Engineer: The target is the divalent-cation tolerance protein CutA: MSRYLIEVPHEEDTVACARVVRIFLTSGSHFLSNADWGCEDGEHYAWIIMEADSREEARTILPPAFRQQARIINLNKFTVEEIDDILRYHRQPVAAT

The starting nanobody, numbered sequentially along its chain, is: QVQLVESGGGSVQAGGSLRLSCAASGVTSNIENMGWFRQAPGKQREFVAAINVEDGGTYYADSVKGRFTITRDNAKNTMYLQMDSLKPEDTAVYYCNAIAGVGAGKLDEYWGQGTQVTVSS

The two are predicted to dock like this:
């Protein structure tokens, strides 16, 4: 399993935004009902962090209307040891998609 | 577009049951969510229940949990609300609701005309 950030843009209009939020809250999905929203800060996105076996598995939790426009990022963590190895040998950074 | 027609409303004694139906017609392939709302005289319309069309997930308002069951027949494009253990406070006009994707992350919302439910003490 890998860790993914799902970023979903949505319409700015207040009524349109509320409709998107309602679909997420009433979906029966724990991930959708616990999404984080930026609307009150002027950032018209939903964000979900989840573990999945693939990028496409992560995409399929979204309502169909939102799957194509979602940005899905494979998230990684580093240890000090991994970074020290890179710095010692001057190799490229470890993080890649 | 989408047309929604409710049926199955009526009068029943407290503790009784009713089953509401909502038939969807028109361009129904993009419906992603269906649900029920209700409005009592002099009150605001309130959420009752919703069903996700793709995965069948359901959500209920606290006031109806354990008494009402929402289901959907995929073949008929019809949604149902089984209402058991009815109380006088359930008296309202019940509205069917649908939300459809219309491309590019945009949603349209559709409403039925409503069906009256009356629960006598």
């Amino acid at each position: 399993m890998s860790r993914y950030l799902i970023e979903v843009p949505h319409e700015e209009d207040t009524v349109a935004c509320a409709r998107v939020v309602r679909i997420f809250l009433t979906s029966g999905s724990h991930f959708l009902s616990n999404a984080d929203w930026g609307c009150e800060d002027g950032e018209h996105y939903a964000w979900i962090i989840m573990e999945a076996d693939s990028r496409e598995e992560a995409r399929t939790i979204l309502p169909p209307a939102f799957r194509q426009q979602a940005r899905i990022i494979n998230l990684n963590k580093f240890t000090v040891e991994e970074i020290d190895d890179i710095l010692r040998y001057h190799r490229q950074p470890v993080a890649a998609t | 577009q989408v047309q929604l027609v409710e049926s199955g409303g009526g009068s029943v004694q407290a503790g009784g049951s009713l089953r509401l139906s909502c038939a969807a017609s028109g361009v129904t392939s993009n419906i992603e969510n269906m649900g029920w709302f209700r409005q009592a005289p002099g009150k605001q319309r309130e959420f009752v229940a919703a069903i996700n069309v793709e995965d069948g997930g359901t959500y209920y308002a606290d006031s109806v949990k354990g008494r009402f069951t929402i289901t959907r027949d995929n073949a008929k494009n019809t949604m149902y609300l089984q209402m058991d253990s009815l109380k006088p406070e359930d008296t309202a006009v019940y509205y069917c609701n649908a939300i459809a994707g219309v491309g590019a992350g945009k949603l349209d919302e559709y409403w039925g005309q409503g069906t009256q439910v009356t629960v006598s003490s």

Analyst: The structures and the direction of every binding change are computed predictions, with no measurement to confirm them.

Engineer: What happens when we change the binder's asparagine 33 to serine, in CDR1?

Analyst: That is expected to help, so it becomes the current lead. Asn33 rests against target Ile23 and hydrogen bonds to Thr26, while the shorter serine only grazes Ile23. Elsewhere, binder Glu32, Asn52 and Asp55 gain contacts with target Ile23, Ser27 and Gly28 respectively, although Glu32 leaves Pro64 and Ile99 leaves Arg19. The benefit may come from this resettling.

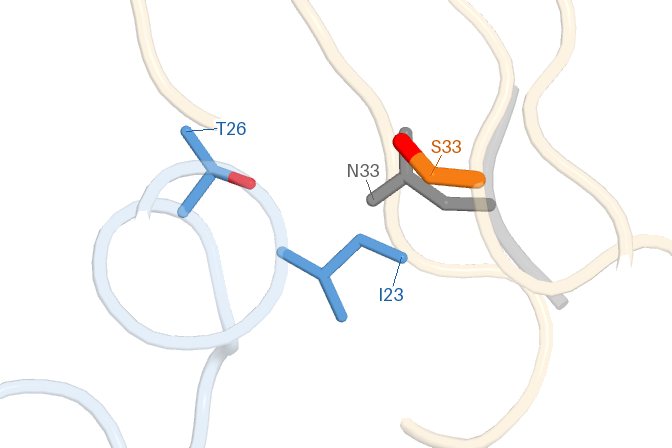
Asparagine 33 to serine near target Ile23 and Thr26, with the old side chain gray, the new one orange and target residues blue. These views use one predicted model apiece and draw its polar contacts as dashes; some don't hold up in repeat predictions, and the text doesn't count them.

Engineer: What about serine 33 to alanine, asparagine 52 to glutamate, glutamate 54 to glycine and asparagine 97 to leucine together?

Analyst: They are predicted to destabilize the complex severely, leaving no reliable binding pose. Glycine cannot keep Glu54's salt bridge to target Arg67, nor leucine Asn97's hydrogen bond to Arg22. Either loss could matter, but the mutations cannot be judged separately.

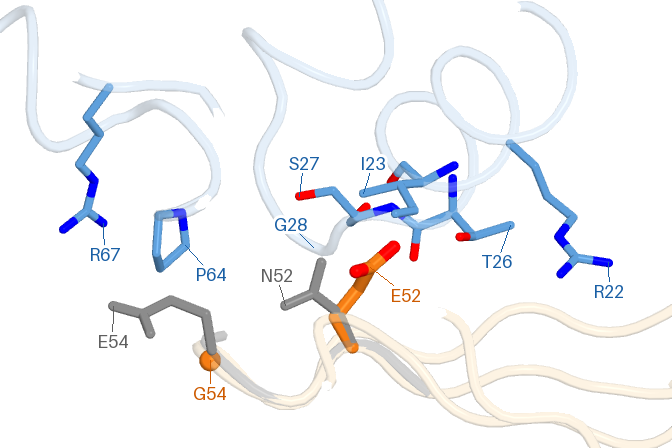
Asparagine 52 to glutamate and glutamate 54 to glycine, overlaid on the earlier pose, with target residues including Ser27 and Arg67.

Engineer: And isoleucine 99 to valine, in CDR3?

Analyst: This is expected to hurt. Valine, one carbon smaller, keeps the contact with target Ile23 and adds Arg19, while binder Asp55 loses target Gly28. Those changes offer no clear explanation. Ile99 stays.

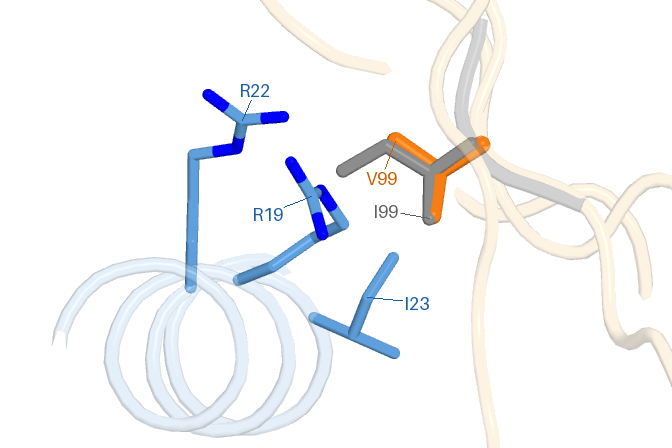
Isoleucine 99 to valine beside target Arg19, Arg22 and Ile23.

Engineer: Further along CDR3, how does glycine 103 to alanine fare?

Analyst: It is predicted to stabilize the complex and joins Ser33 in the current lead. Glycine has no lasting target contact, and alanine only brushes Ala65. Binder Glu32 even loses packing against target Ile23 and Ala65, and Glu54 against Pro64. Alanine may instead restrict the loop, reducing the flexibility it gives up on binding.

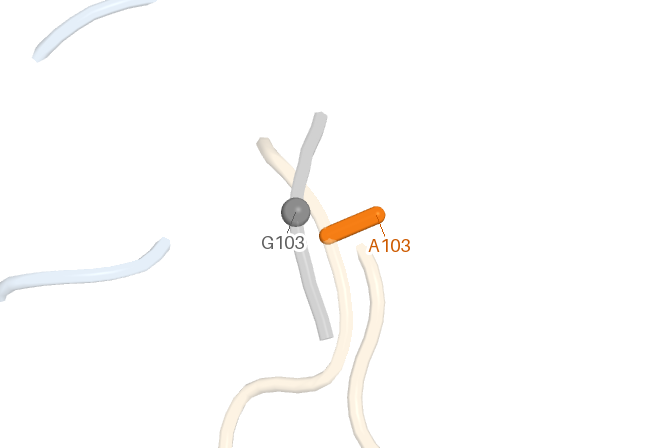
Glycine 103 to alanine, with no target residue close enough to be drawn.

Engineer: Suppose we combine glutamate 32 to alanine, asparagine 52 to alanine, glycine 57 to arginine and asparagine 97 to glutamate.

Analyst: That is expected to hurt badly, with no dependable pose, and the variant is dropped. In the lead, binder Glu32 hydrogen bonds to the backbone of target Ala65, Asn52 lies against Ser27 and Asn97 hydrogen bonds to Arg22. All three are replaced, and a bulky arginine arrives near target Thr26 and Gly28, so several causes are plausible.

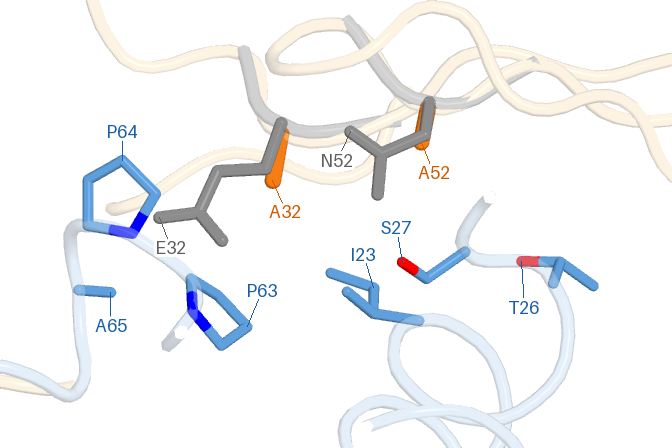
Glutamate 32 to alanine and asparagine 52 to alanine, overlaid on the earlier pose, with target residues including Ser27, Pro64 and Ala65.

Engineer: What does alanine 104 to proline do in CDR3?

Analyst: Predicted binding is essentially unchanged, so the lead keeps alanine. Ala104 skims target Ala65, Gln68 and Gln69, whereas proline sits against Gln69. The loop seems to accept the rigid ring without profiting from it.

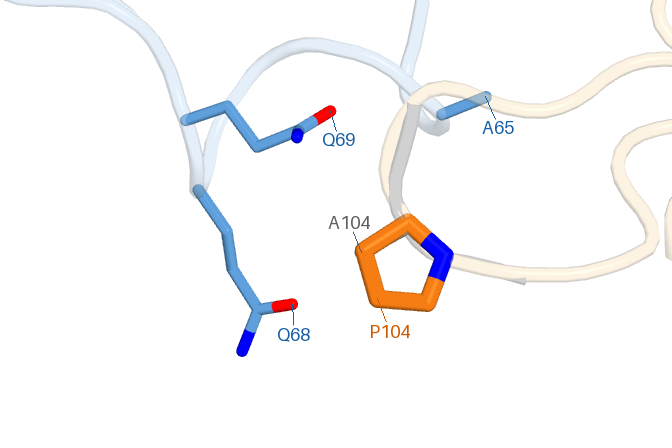
Alanine 104 to proline beside target Ala65, Gln68 and Gln69.

Engineer: How about alanine 50 to valine, glycine 57 to alanine, alanine 104 to aspartate and glutamate 109 to proline?

Analyst: A large destabilization is predicted, and no trustworthy pose emerges. Binder Glu109 forms salt bridges with target Arg19 and Arg22, which proline cannot do. Valine also adds bulk where Ala50 meets target Thr26. The lost charge is a suspect, though this variant does not isolate it, and the lead stands.

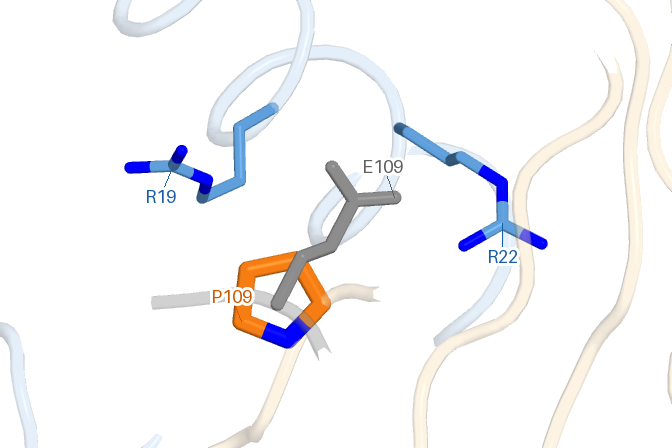
Glutamate 109 to proline beside target Arg19 and Arg22.

Engineer: What if the only mutation is glycine 57 to serine, in CDR2?

Analyst: It is expected to hurt, so Gly57 remains. Glycine lightly touches target Thr26 and Gly28, and serine makes a hydrogen bond to the Gly28 backbone. Binder Glu54 regains target Pro64, but Ala50 loses Thr26 and Asp55 loses Gly28. A side chain here may displace its neighbors, costing more than the new bond returns.

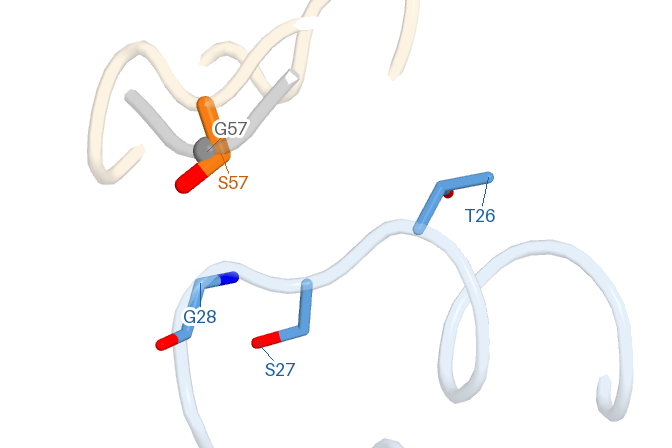
Glycine 57 to serine near target Thr26, Ser27 and Gly28.

Engineer: And glycine 101 to serine, in CDR3?

Analyst: The prediction is a less stable complex, and the lead keeps glycine. Both residues just graze target Ala65. Binder Glu32 and Glu54 gain packing on target Ile23 and Pro64, and Ser33 gains a hydrogen bond to Arg22, so the contacts do not account for the decline.

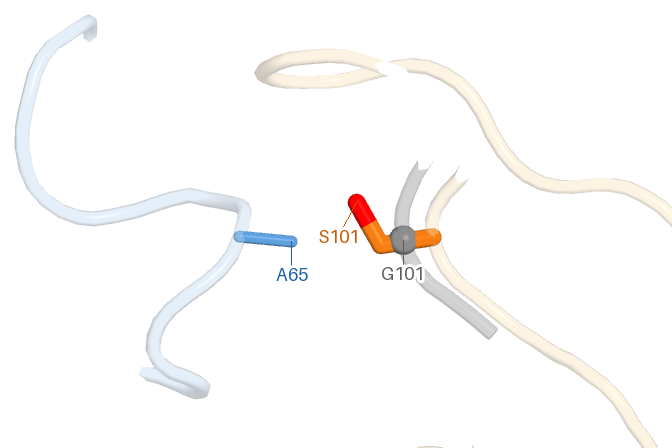
Glycine 101 to serine near target Ala65.

Engineer: What comes of glutamate 109 to glutamine, also in CDR3?

Analyst: This single mutation is expected to hurt greatly, leaving no credible pose. Glutamine has nearly the same shape but is neutral, so it cannot preserve the salt bridges to target Arg19 and Arg22. That points to the negative charge as an anchor, and Glu109 stays.

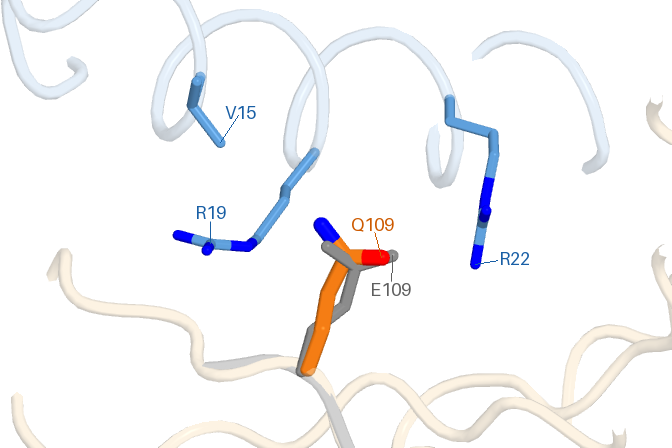
Glutamate 109 to glutamine, overlaid on the earlier pose, with target Val15, Arg19 and Arg22.

Engineer: Take serine 29 to aspartate, serine 33 to asparagine, aspartate 55 to serine and alanine 104 to proline together.

Analyst: The combination is predicted to stabilize the complex, and all four enter the current lead alongside Ala103. Position 29 has no steady target contact either way, and the restored Asn33 lies against target Ile23, as serine does by this stage. Ser55 gives up aspartate's hydrogen bonds to target Ser27 and Gly28, while Pro104 settles against Gln69. Binder Glu32 gains packing on target Ala65, and Phe47 takes up contact with Thr26 as Ala50 loses it. No one mutation earns the credit: proline alone makes no difference, and the earlier advantage of Ser33 may depend on its surroundings.

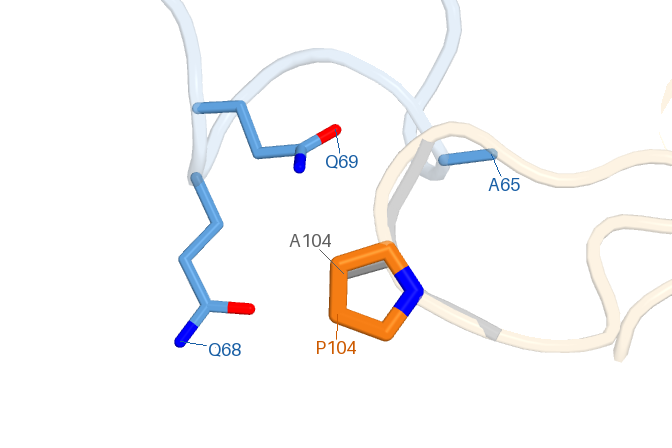
Alanine 104 to proline with target Ala65, Gln68 and Gln69.

Engineer: What about glycine 57 to alanine, asparagine 97 to tyrosine, glycine 105 to arginine and glutamate 109 to alanine?

Analyst: They are expected to hurt severely, with no convincing pose, and none is kept. Losing the Glu109 salt bridges may be enough, given the glutamine result. Arginine could also crowd the spot where the backbone of binder Gly105 hydrogen bonds to target Ala65 and Gln69.

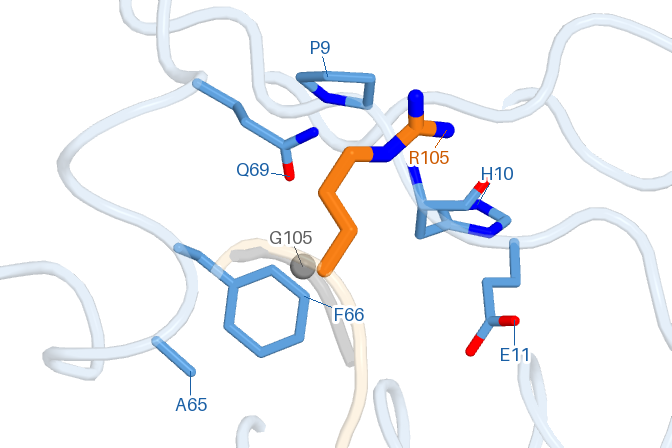
Glycine 105 to arginine, overlaid on the earlier pose, with target residues including Glu11, Ala65, Phe66 and Gln69.

Engineer: How does proline 104 to glycine compare with the lead?

Analyst: It is predicted to destabilize the complex, so proline stays. The ring's packing against target Gln69 dwindles to a faint touch. Since alanine and proline perform alike in the earlier comparison, the likelier problem is glycine's flexibility or its lack of any side chain.

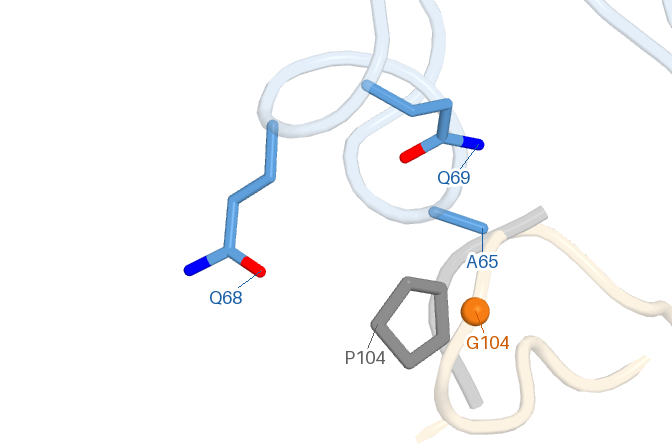
Proline 104 to glycine near target Ala65, Gln68 and Gln69.

Engineer: And threonine 58 to lysine, in CDR2?

Analyst: No real change is expected, and the lead keeps threonine. Either residue only skirts target Ser27 and Gly28, which suggests a peripheral position. Binder Asn33 recovers its hydrogen bond to target Thr26 without evident benefit.

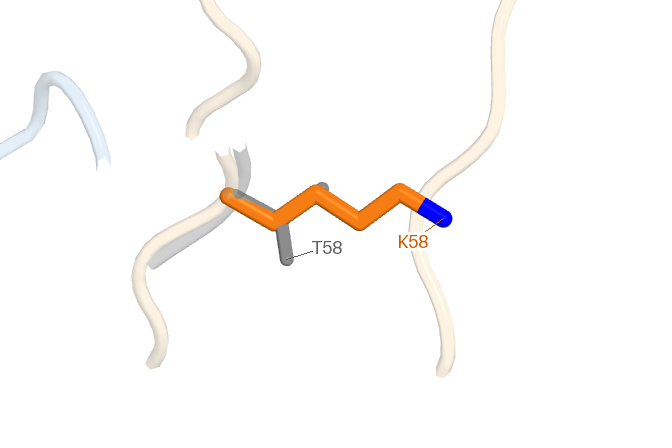
Threonine 58 to lysine, with no target residue close enough to be drawn.

Engineer: What happens with tyrosine 59 to phenylalanine, isoleucine 99 to phenylalanine, glycine 101 to isoleucine and leucine 107 to phenylalanine?

Analyst: The complex is predicted to be far less stable, with no reliable pose, so the lead holds. Binder Leu107 nestles among target Arg19, Val20, Ile23 and Phe66, with Ile99 at the edge of that patch. Aromatic rings may overfill it. However, position 101 also grows and Tyr59 loses its hydroxyl beside target Thr26, so the cause is uncertain.

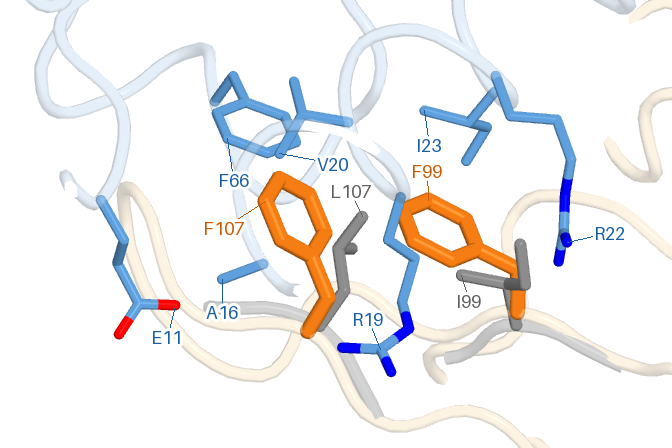
Leucine 107 to phenylalanine and isoleucine 99 to phenylalanine, overlaid on the earlier pose, with target residues including Arg19, Val20, Ile23 and Phe66.

Engineer: And glycine 105 to alanine by itself?

Analyst: That is expected to hurt sharply, again leaving no dependable pose. Gly105 brings the binder's backbone close enough to hydrogen bond with target Ala65 and Gln69. Even a methyl group may obstruct that approach or disfavor the backbone shape it requires. Glycine stays.

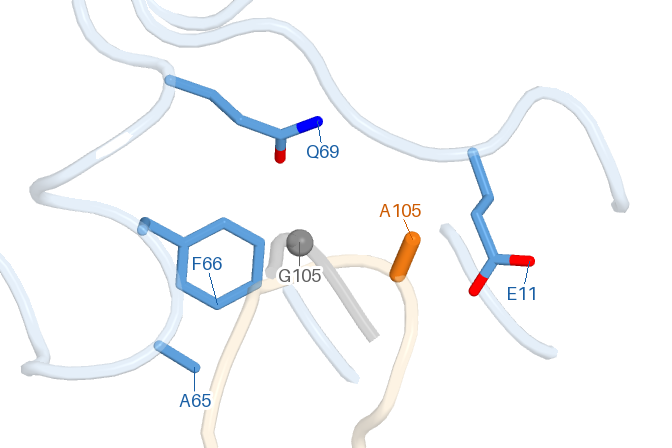
Glycine 105 to alanine, overlaid on the earlier pose, with target Glu11, Ala65, Phe66 and Gln69.

Engineer: Which design comes out best overall?

Analyst: The one carrying serine 29 to aspartate, aspartate 55 to serine, glycine 103 to alanine and alanine 104 to proline, with Asn33 back as it starts. It is predicted to bind far better than the starting nanobody, though confidence in its modelled interface is moderate. Its sequence is: QVQLVESGGGSVQAGGSLRLSCAASGVTDNIENMGWFRQAPGKQREFVAAINVESGGTYYADSVKGRFTITRDNAKNTMYLQMDSLKPEDTAVYYCNAIAGVAPGKLDEYWGQGTQVTVSS

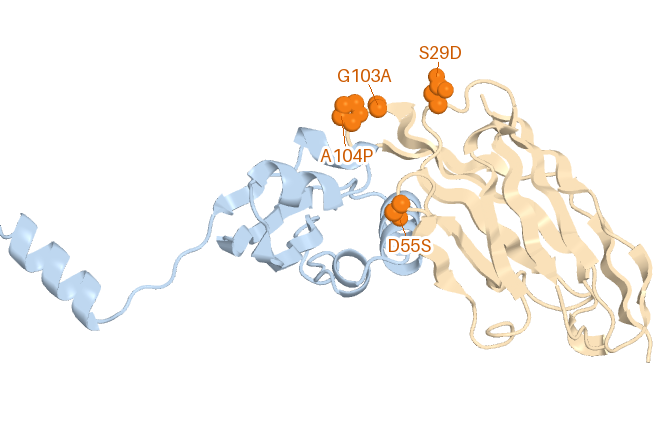
The whole final complex, with the target pale blue, the binder pale orange and side chains that differ from the start as orange spheres.

Engineer: So what does this target want from a binder?

Analyst: The predictions most clearly favor a negative charge at binder position 109, facing target Arg19 and Arg22, and glycine at 105, whose backbone bonds to Ala65 and Gln69. They also favor alanine over glycine at 103, proline over glycine at 104, isoleucine over valine at 99, and glycine over serine at 57 and 101.

Other contacts are present but not individually tested. Binder Leu107 supplies an aliphatic side chain to the patch around target Val20, Ile23 and Phe66. Glu32 hydrogen bonds to the target's Ala65 backbone, and Glu54 pairs with Arg67. Among the binder's aromatics, Phe37 meets target Arg22, while Phe47 and Tyr59 meet Thr26.

The predictions argue against neutralizing Glu109, giving position 105 a side chain, replacing several contact residues at once, or assuming that an extra hydrogen bond makes a better design.